# Changes to a minibinder against UPF0102 protein SAMN05216518_1239

The starting design is a 75-residue minibinder with an N-terminal loop and two helices, modelled against UPF0102 protein SAMN05216518_1239 from Bacteroidota.

Target: MAEHNRIGNEGEDAAVDYLVRLGYDILHRNWRFGHYELDIVAYDPDDKKVAVIEVKTRSTIDFGNPEDAVTEGKIRRIVSATDAYINEYDVDEDVRFDVMSVVKSSDSGWKICHIKDAFFPPLWE

Starting design: RRKYKMVSEESFEENFQRLMQLAADLLEEVAEAEKRLEEGGDEEEVREEIIALLYIISDILQLASYNLPVFLRAQ

Co-folded model of the target and the binder:
């Protein structure tokens, strides 16, 4: 349990570092409000949007990690949490939803794929 | 509502195509990594690179399935 949480925290650290090197402004990490959770909320100055970023962390040496896919249910929870975030901080910027897939190798390196506009809110509610 | 990008069924389809192209590009990286192995590259490093690429491709394909046009006909 502690090792699993530590690897996930390292993956978020790697994602934040990647975003900062690209010029993003990190607004919140691990934002929690009641049962709502968001991994990273950042401002993309090139697109002038607030990016809500879900980080999916894996390791090439930790086979069988039960990390789940970004399912429709997870998407709905992220969208609901983002609505709460927007209301809490009076966000005026347009919002987009990204996924960062980060994979740790045995040499402490990370392979990172930042998938911008990974999903949109469902059209049907 | 200006906070979310106003999207349409066309936006979902464009996103699906974009994600599929990204997955295809990463599969080319897998093929290039296999070449490095055959050219005497470090077996463990190449294996780990391929595993990482496959994990990323899997994530992209799952996201693409959410953007697939058949989703657009669901109620």
């Amino acid at each position: 349990m502690a090792e699993h949480n530590r690897i996930g925290n390292e993956g978020e650290d790697a994602a934040v570092d990647y975003l900062v090197r690209l010029g993003y402004d990190i607004l919140h990490r691990n934002w929690r409000f009641g049962h709502y959770e968001l991994d990273i909320v950042a401002y993309d100055p090139d697109d002038k949007k607030v990016a809500v970023i879900e980080v999916k962390t894996r390791s090439t040496i930790d086979f069988g990690n039960p990390e789940d896919a970004v399912t429709e249910g997870k998407i709905r929870r992220i969208v609901s949490a983002t609505d709460a975030y927007i209301n809490e901080y009076d966000v005026d910027e347009d919002v987009r939803f990204d996924v960062m897939s980060v994979v740790k190798s045995s040499d402490s390196g990370w392979k990172i794929c930042h998938i911008k506009d990974a999903f949109f809110p469902p059209l049907w509610e | 509502r200006r906070k979310y990008k106003m999207v349409s069924e066309e936006s979902f389809e464009e996103n699906f195509q974009r994600l599929m192209q990204l997955a295809a590009d990463l599969l080319e990286e897998v093929a290039e990594a296999e070449k490095r192995l055959e050219e005497g590259g470090d077996e463990e490093e190449v294996r780990e690179e391929i595993i990482a690429l496959l994990y990323i491709i899997s994530d992209i394909l799952q996201l693409a399935s959410y953007n697939l046009p058949v989703f657009l006909r669901a109620q």

The binder's loop hydrogen-bonds to the backbone of target V95, and helix 1 lies by target K116, D117 and F120. Helix 2 crosses the target's strands, with binder D59 pairing with target R58 and binder L63 nestled among target V70, V99, I115 and A118.

All structures and outcomes here come from computation, not assays. Each variant is built on the working design, the best so far, and compared with it.

## L to H at position 26, Q to N at position 62

As a result of these two changes, predicted affinity increases. Binder H26 reaches target C113, where leucine had no steady contact. Binder Q62 only grazed target A69 and V70, while the shorter N62 hydrogen-bonds to the V70 backbone. Either could contribute, and both enter the working design.

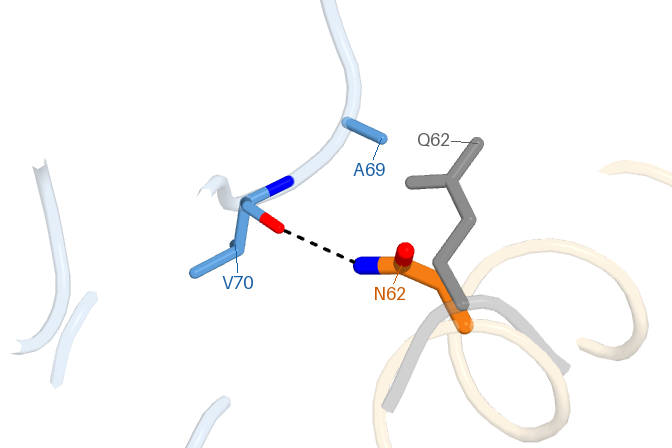
Q to N at position 62 near target A69 and V70, with the old side chain gray, the new one orange and target residues blue. The close-ups each come from a single predicted structure, whose polar contacts are dashed; the text follows the consensus of the predictions, so the two can differ.

## E to K at position 29

Once this change is made, the binder is predicted to grip more loosely than the working design. A salt bridge with target K111 gives way to two neighboring positive charges, which probably repel. The pose shifts, and binder F12 loses target F120 and L123. E29 stays.

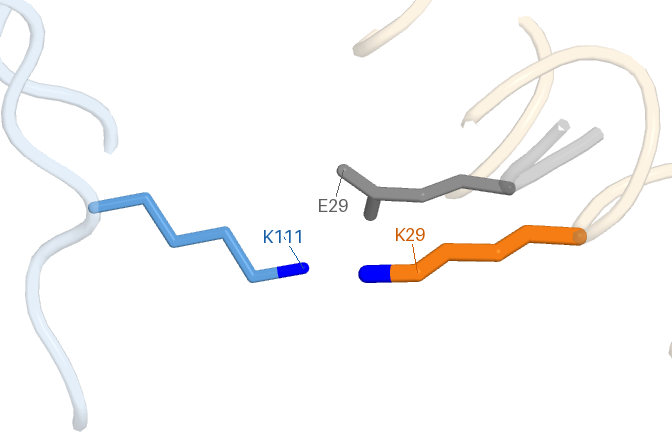
E to K at position 29 near target K111, with the old binder laid onto the new pose.

## N to Q at position 15, L to M at position 22, P to K at position 69

Consider these three changes together: predicted affinity is raised. Their own contacts do not explain it. Binder Q15 still meets target D117 and F120, binder M22 still covers target C113 and I115, and position 69 has no steady partner. The pose shifts, however, bringing binder K5 to target V91 and V95 and binder M6 to target T82. All three are carried forward.

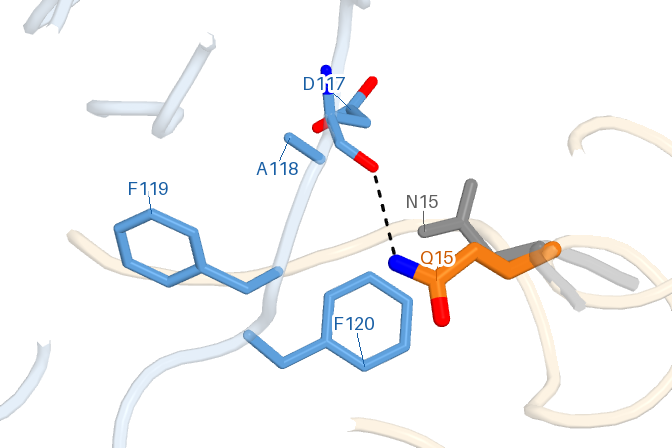
N to Q at position 15, with target D117, A118, F119 and F120.

## I to T at position 51

Incorporating this change is not expected to alter affinity. The smaller threonine keeps target T60 but loses target F63, suggesting that the latter contact adds little. I51 stays.

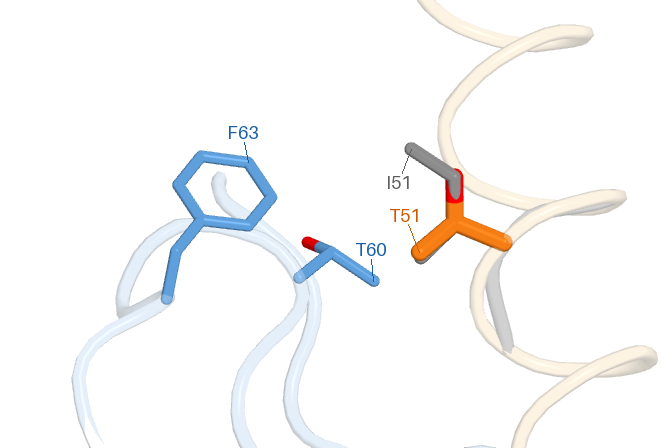
I to T at position 51, with target T60 and F63.

## E to D at position 48

For this variant, predicted affinity holds steady. The shorter acid keeps a hydrogen bond to the target S106 backbone and swaps one with the S106 side chain for one with target T60. Either acid seems to suit this hydroxyl-rich patch, and E48 stays.

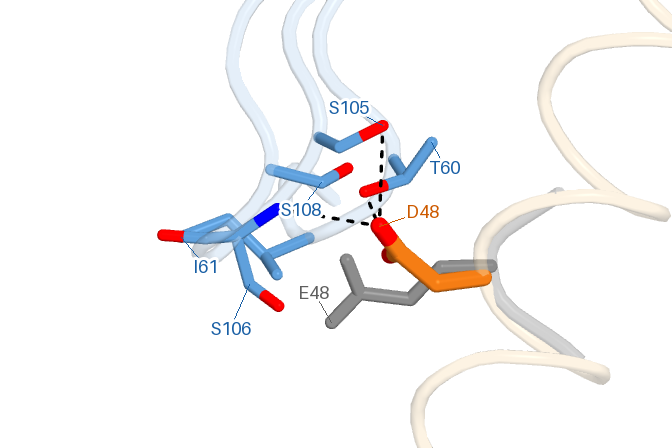
E to D at position 48, with target T60, S105 and S106.

## Q to W at position 15

Tryptophan vs. the working design's glutamine: predicted to be equivalent. The large ring preserves the hydrogen bond to the target D117 backbone and the contact with target F120, but finds no new partner. Q15 stays.

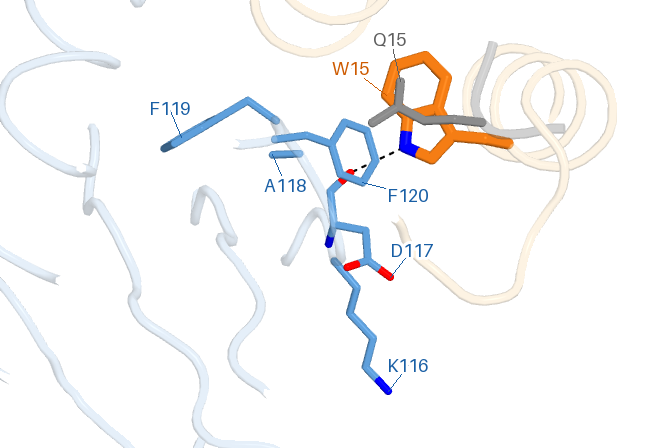
Q to W at position 15, with target K116 through F120.

## K to R at position 5, L to I at position 68

As a result of this pair, predicted affinity decreases. Binder R5 retains target D92 and V95 but loses the lysine's contacts with target I86 and V91. Position 68 has no steady partner either way. The cost cannot be assigned to one change, and neither is kept.

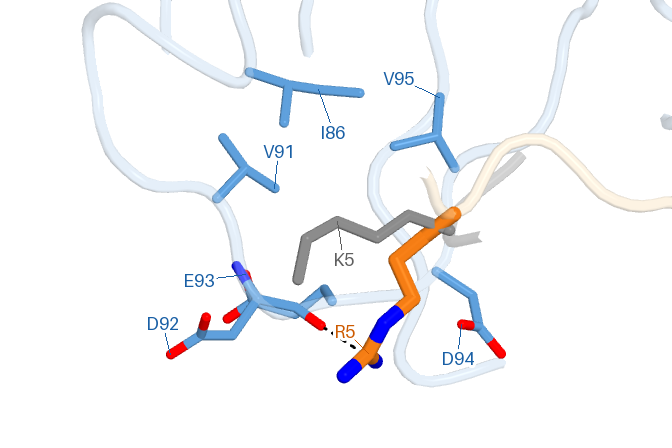
K to R at position 5, with target I86 and V91 through V95.

## N to H at position 62, L to K at position 63, A to E at position 74

Once these changes are made, the modelled grip is far looser than the working design's. Binder K63 keeps target A118 but loses V99 and I115, and a charge is probably unwelcome in this hydrophobic patch. Binder H62 touches target A69 but drops the hydrogen bond to V70, while binder E74 only brushes target P121 through L123. None is kept.

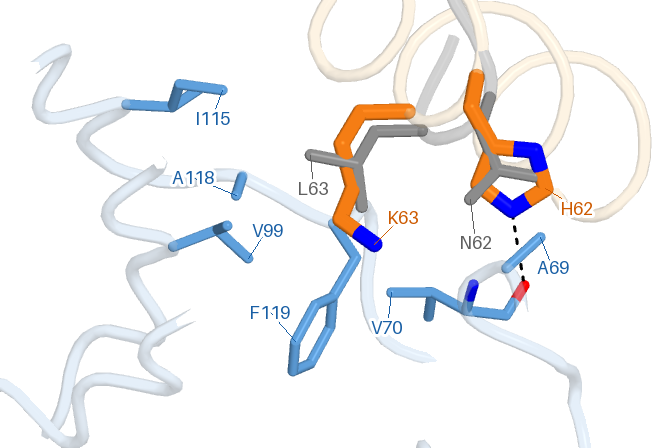
L to K at position 63 and N to H at position 62, with target A69, V70, V99, I115 and A118.

## R to P at position 2, K to R at position 5, Y to Q at position 66

Consider this trio: predicted affinity is lowered. Proline removes binder R2's salt bridge with target D83. Binder R5 gains one with target D94 but again loses I86 and V91. Binder Q66 keeps target E72 and I75 but lacks the ring that reached F119. These losses may add up, and none of the changes is kept.

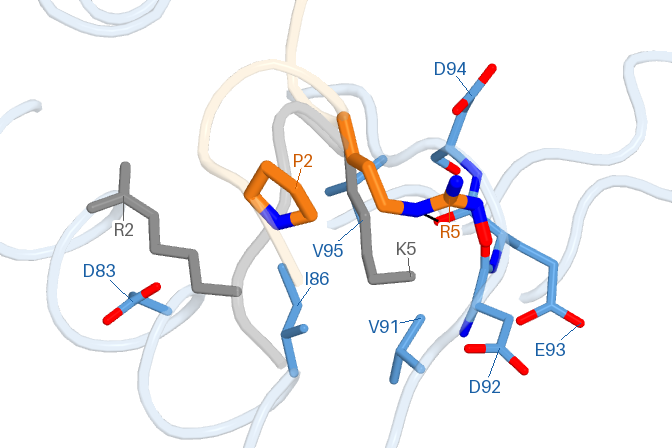
K to R at position 5 and R to P at position 2, with target D83, I86, V91 and D94.

## K to H at position 5, M to W at position 6, N to F at position 62

Incorporating these changes leaves predicted affinity about the same. Binder H5 retains only the backbone hydrogen bond with target V95. Binder W6 leaves the target helix around T82 for F120 and P121, and binder F62 trades its hydrogen bond for packing against target V70 and T71. New packing may offset the losses, so neither K5 nor N62 appears indispensable. The working design is unchanged.

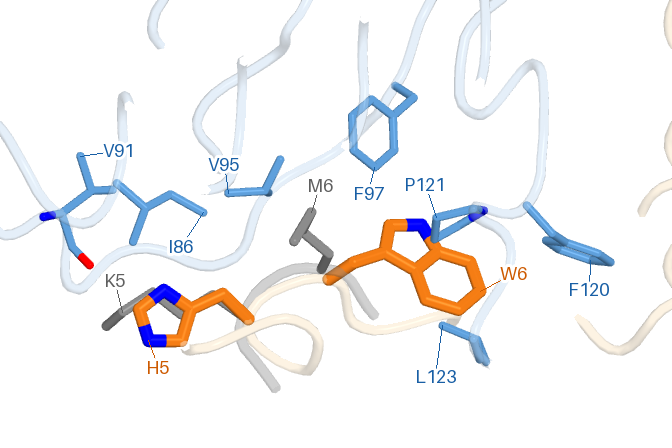
M to W at position 6 and K to H at position 5, with target V95, F97, F120 and P121.

## E to K at position 48, A to R at position 52

For this variant, predicted affinity declines. Binder K48 loses all the acid's steady contacts with target T60 and S106. Binder R52 reaches target T60 and the S105 backbone but leaves K111. Adding two positive charges near that target lysine may also hurt. Neither is kept.

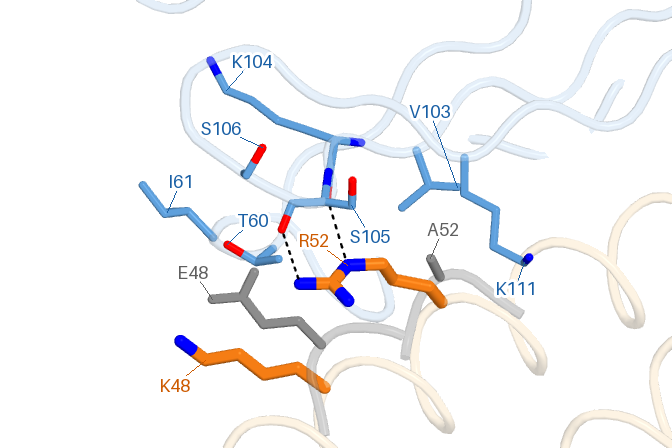
A to R at position 52 and E to K at position 48, with target T60, S105, S106 and K111.

## R to Q at position 18

Glutamine vs. the working design's arginine: predicted to be stronger. It keeps the hydrogen bond to the target K116 backbone and loses the one to D117. The loop also rearranges, with binder K3 taking up target I86 and D92 as binder K5 leaves V91 and V95. The benefit may come from that adjustment or from removing a positive charge beside target K116. Q18 joins the working design.

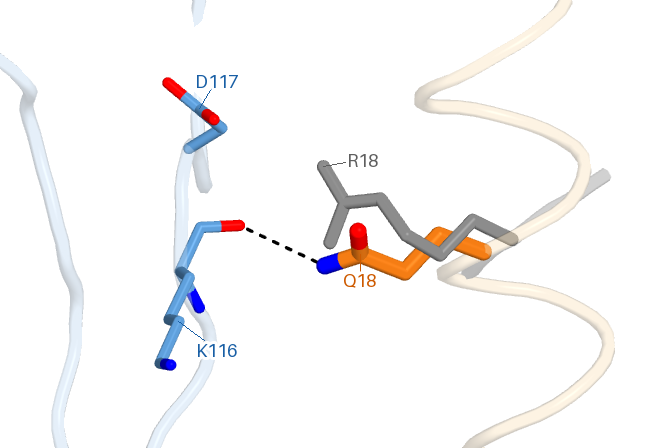
R to Q at position 18, with target K116 and D117.

## I to Y at position 51

As a result of this change, predicted affinity holds. Tyrosine exchanges contact with target T60 for target F63. Together with the threonine result, this suggests a tolerant position. I51 stays.

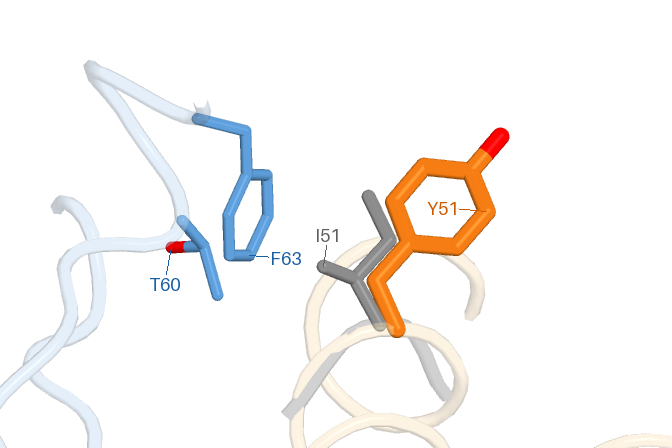
I to Y at position 51, with target T60 and F63.

## Q to L at position 15

Once leucine is in place, the binder is expected to grip about as tightly as the working design. It loses the hydrogen bonds to the target K116 and D117 backbone, so these seem optional. Like every residue tried here, it touches target F120. Q15 stays.

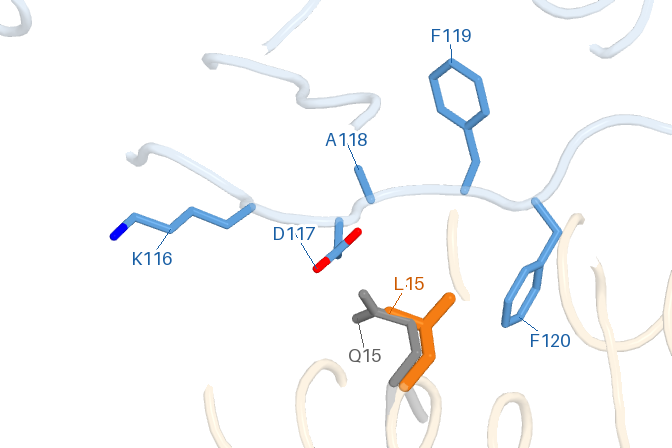
Q to L at position 15, with target K116 through F120.

## Q to L at position 18

Consider leucine here: predicted affinity is neither raised nor lowered. It gives up the hydrogen bond to target K116 and makes no steady contact. Glutamine's earlier advantage therefore probably owes more to removing arginine than to that bond. Q18 stays.

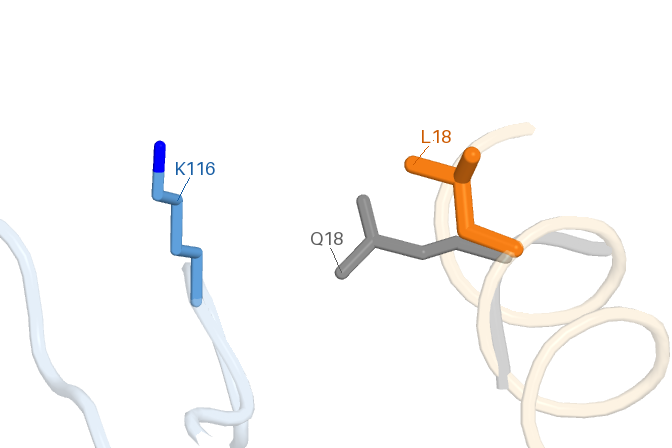
Q to L at position 18, with target K116.

## E to Q at position 44, Y to F at position 55, L to V at position 63

Incorporating these changes is predicted to reduce affinity. Position 44 only skims target S106 either way, and binder F55 keeps target R58 and V103 while adding F63. Binder V63 retains just target A118, losing V99, I115 and F119, which makes the shorter side chain the likeliest cause. None is kept.

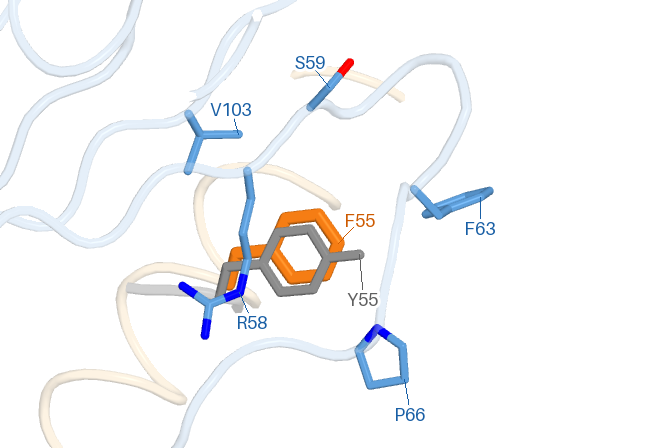
Y to F at position 55, with target R58, F63 and V103.

## I to Y at position 56, L to A at position 63

For this variant, predicted affinity declines. Binder Y56 adds contact with target S101 and a hydrogen bond to the I112 backbone, but binder A63 reaches only target A118. Binder E29 also loses its salt bridge with target K111. Poorer packing at position 63 is again a plausible cause, and neither change is kept.

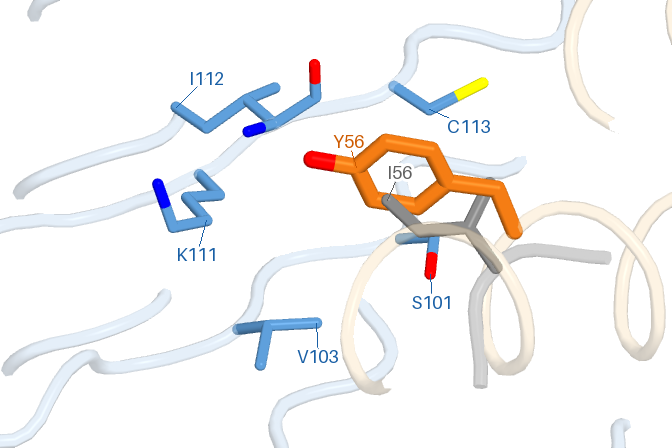
I to Y at position 56, with target S101, K111, I112 and C113.

## K to N at position 69

Asparagine vs. the working design's lysine: equivalent in the prediction. Neither has a steady target contact, which fits the lack of effect. K69 stays.

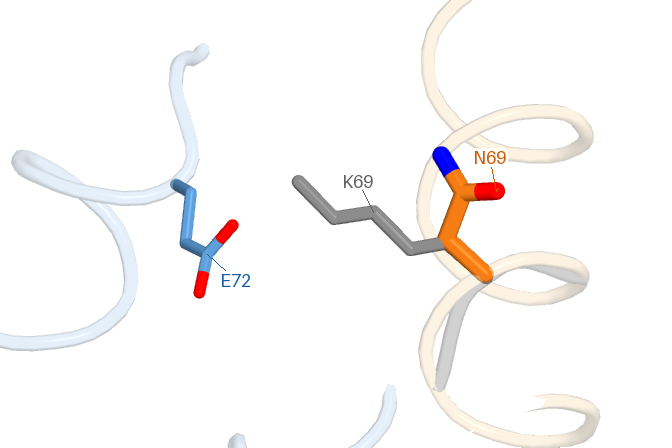
K to N at position 69, with target E72.

## What the predictions favor

The best design carries Q15, Q18, M22, H26, N62 and K69. Its modelled interface is confident, and it is predicted to bind far better than the start.

Final design: RRKYKMVSEESFEEQFQQLMQMAADHLEEVAEAEKRLEEGGDEEEVREEIIALLYIISDILNLASYNLKVFLRAQ

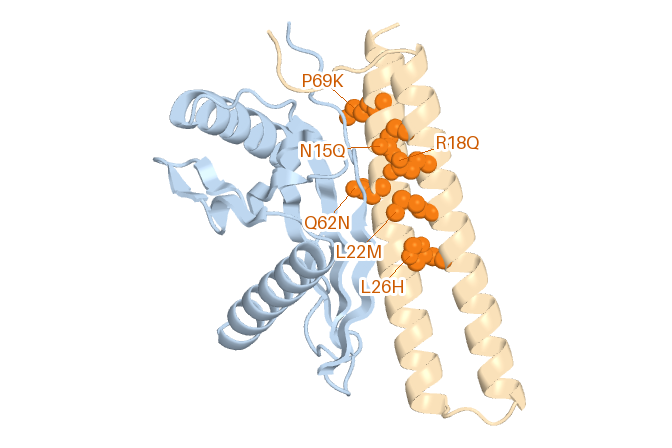
The final complex, with the target pale blue, the binder pale orange and side chains that differ from the start as orange spheres.

The predictions favor leucine at binder position 63, filling the hydrophobic patch of target V99, I115, A118 and F119. Every variant with a smaller or charged residue there fares worse, though each has other changes too. They also favor an acid at position 29 facing target K111, an acid at 48 by target T60 and S106, and a neutral residue at 18.

The final model also rests on binder K3 and Y4 against target I86 and V95, binder M22, H26 and I56 around target C113, binder D59 paired with target R58, and binder Y66 against target I75 and F119. These positions are not tested singly. Binder positions 15, 51 and 69 tolerate varied side chains.

The predictions argue against positive charge facing target K111 and against shrinking or charging binder L63. Arginine at binder position 5 also warrants caution, since both variants containing it are predicted to bind more weakly.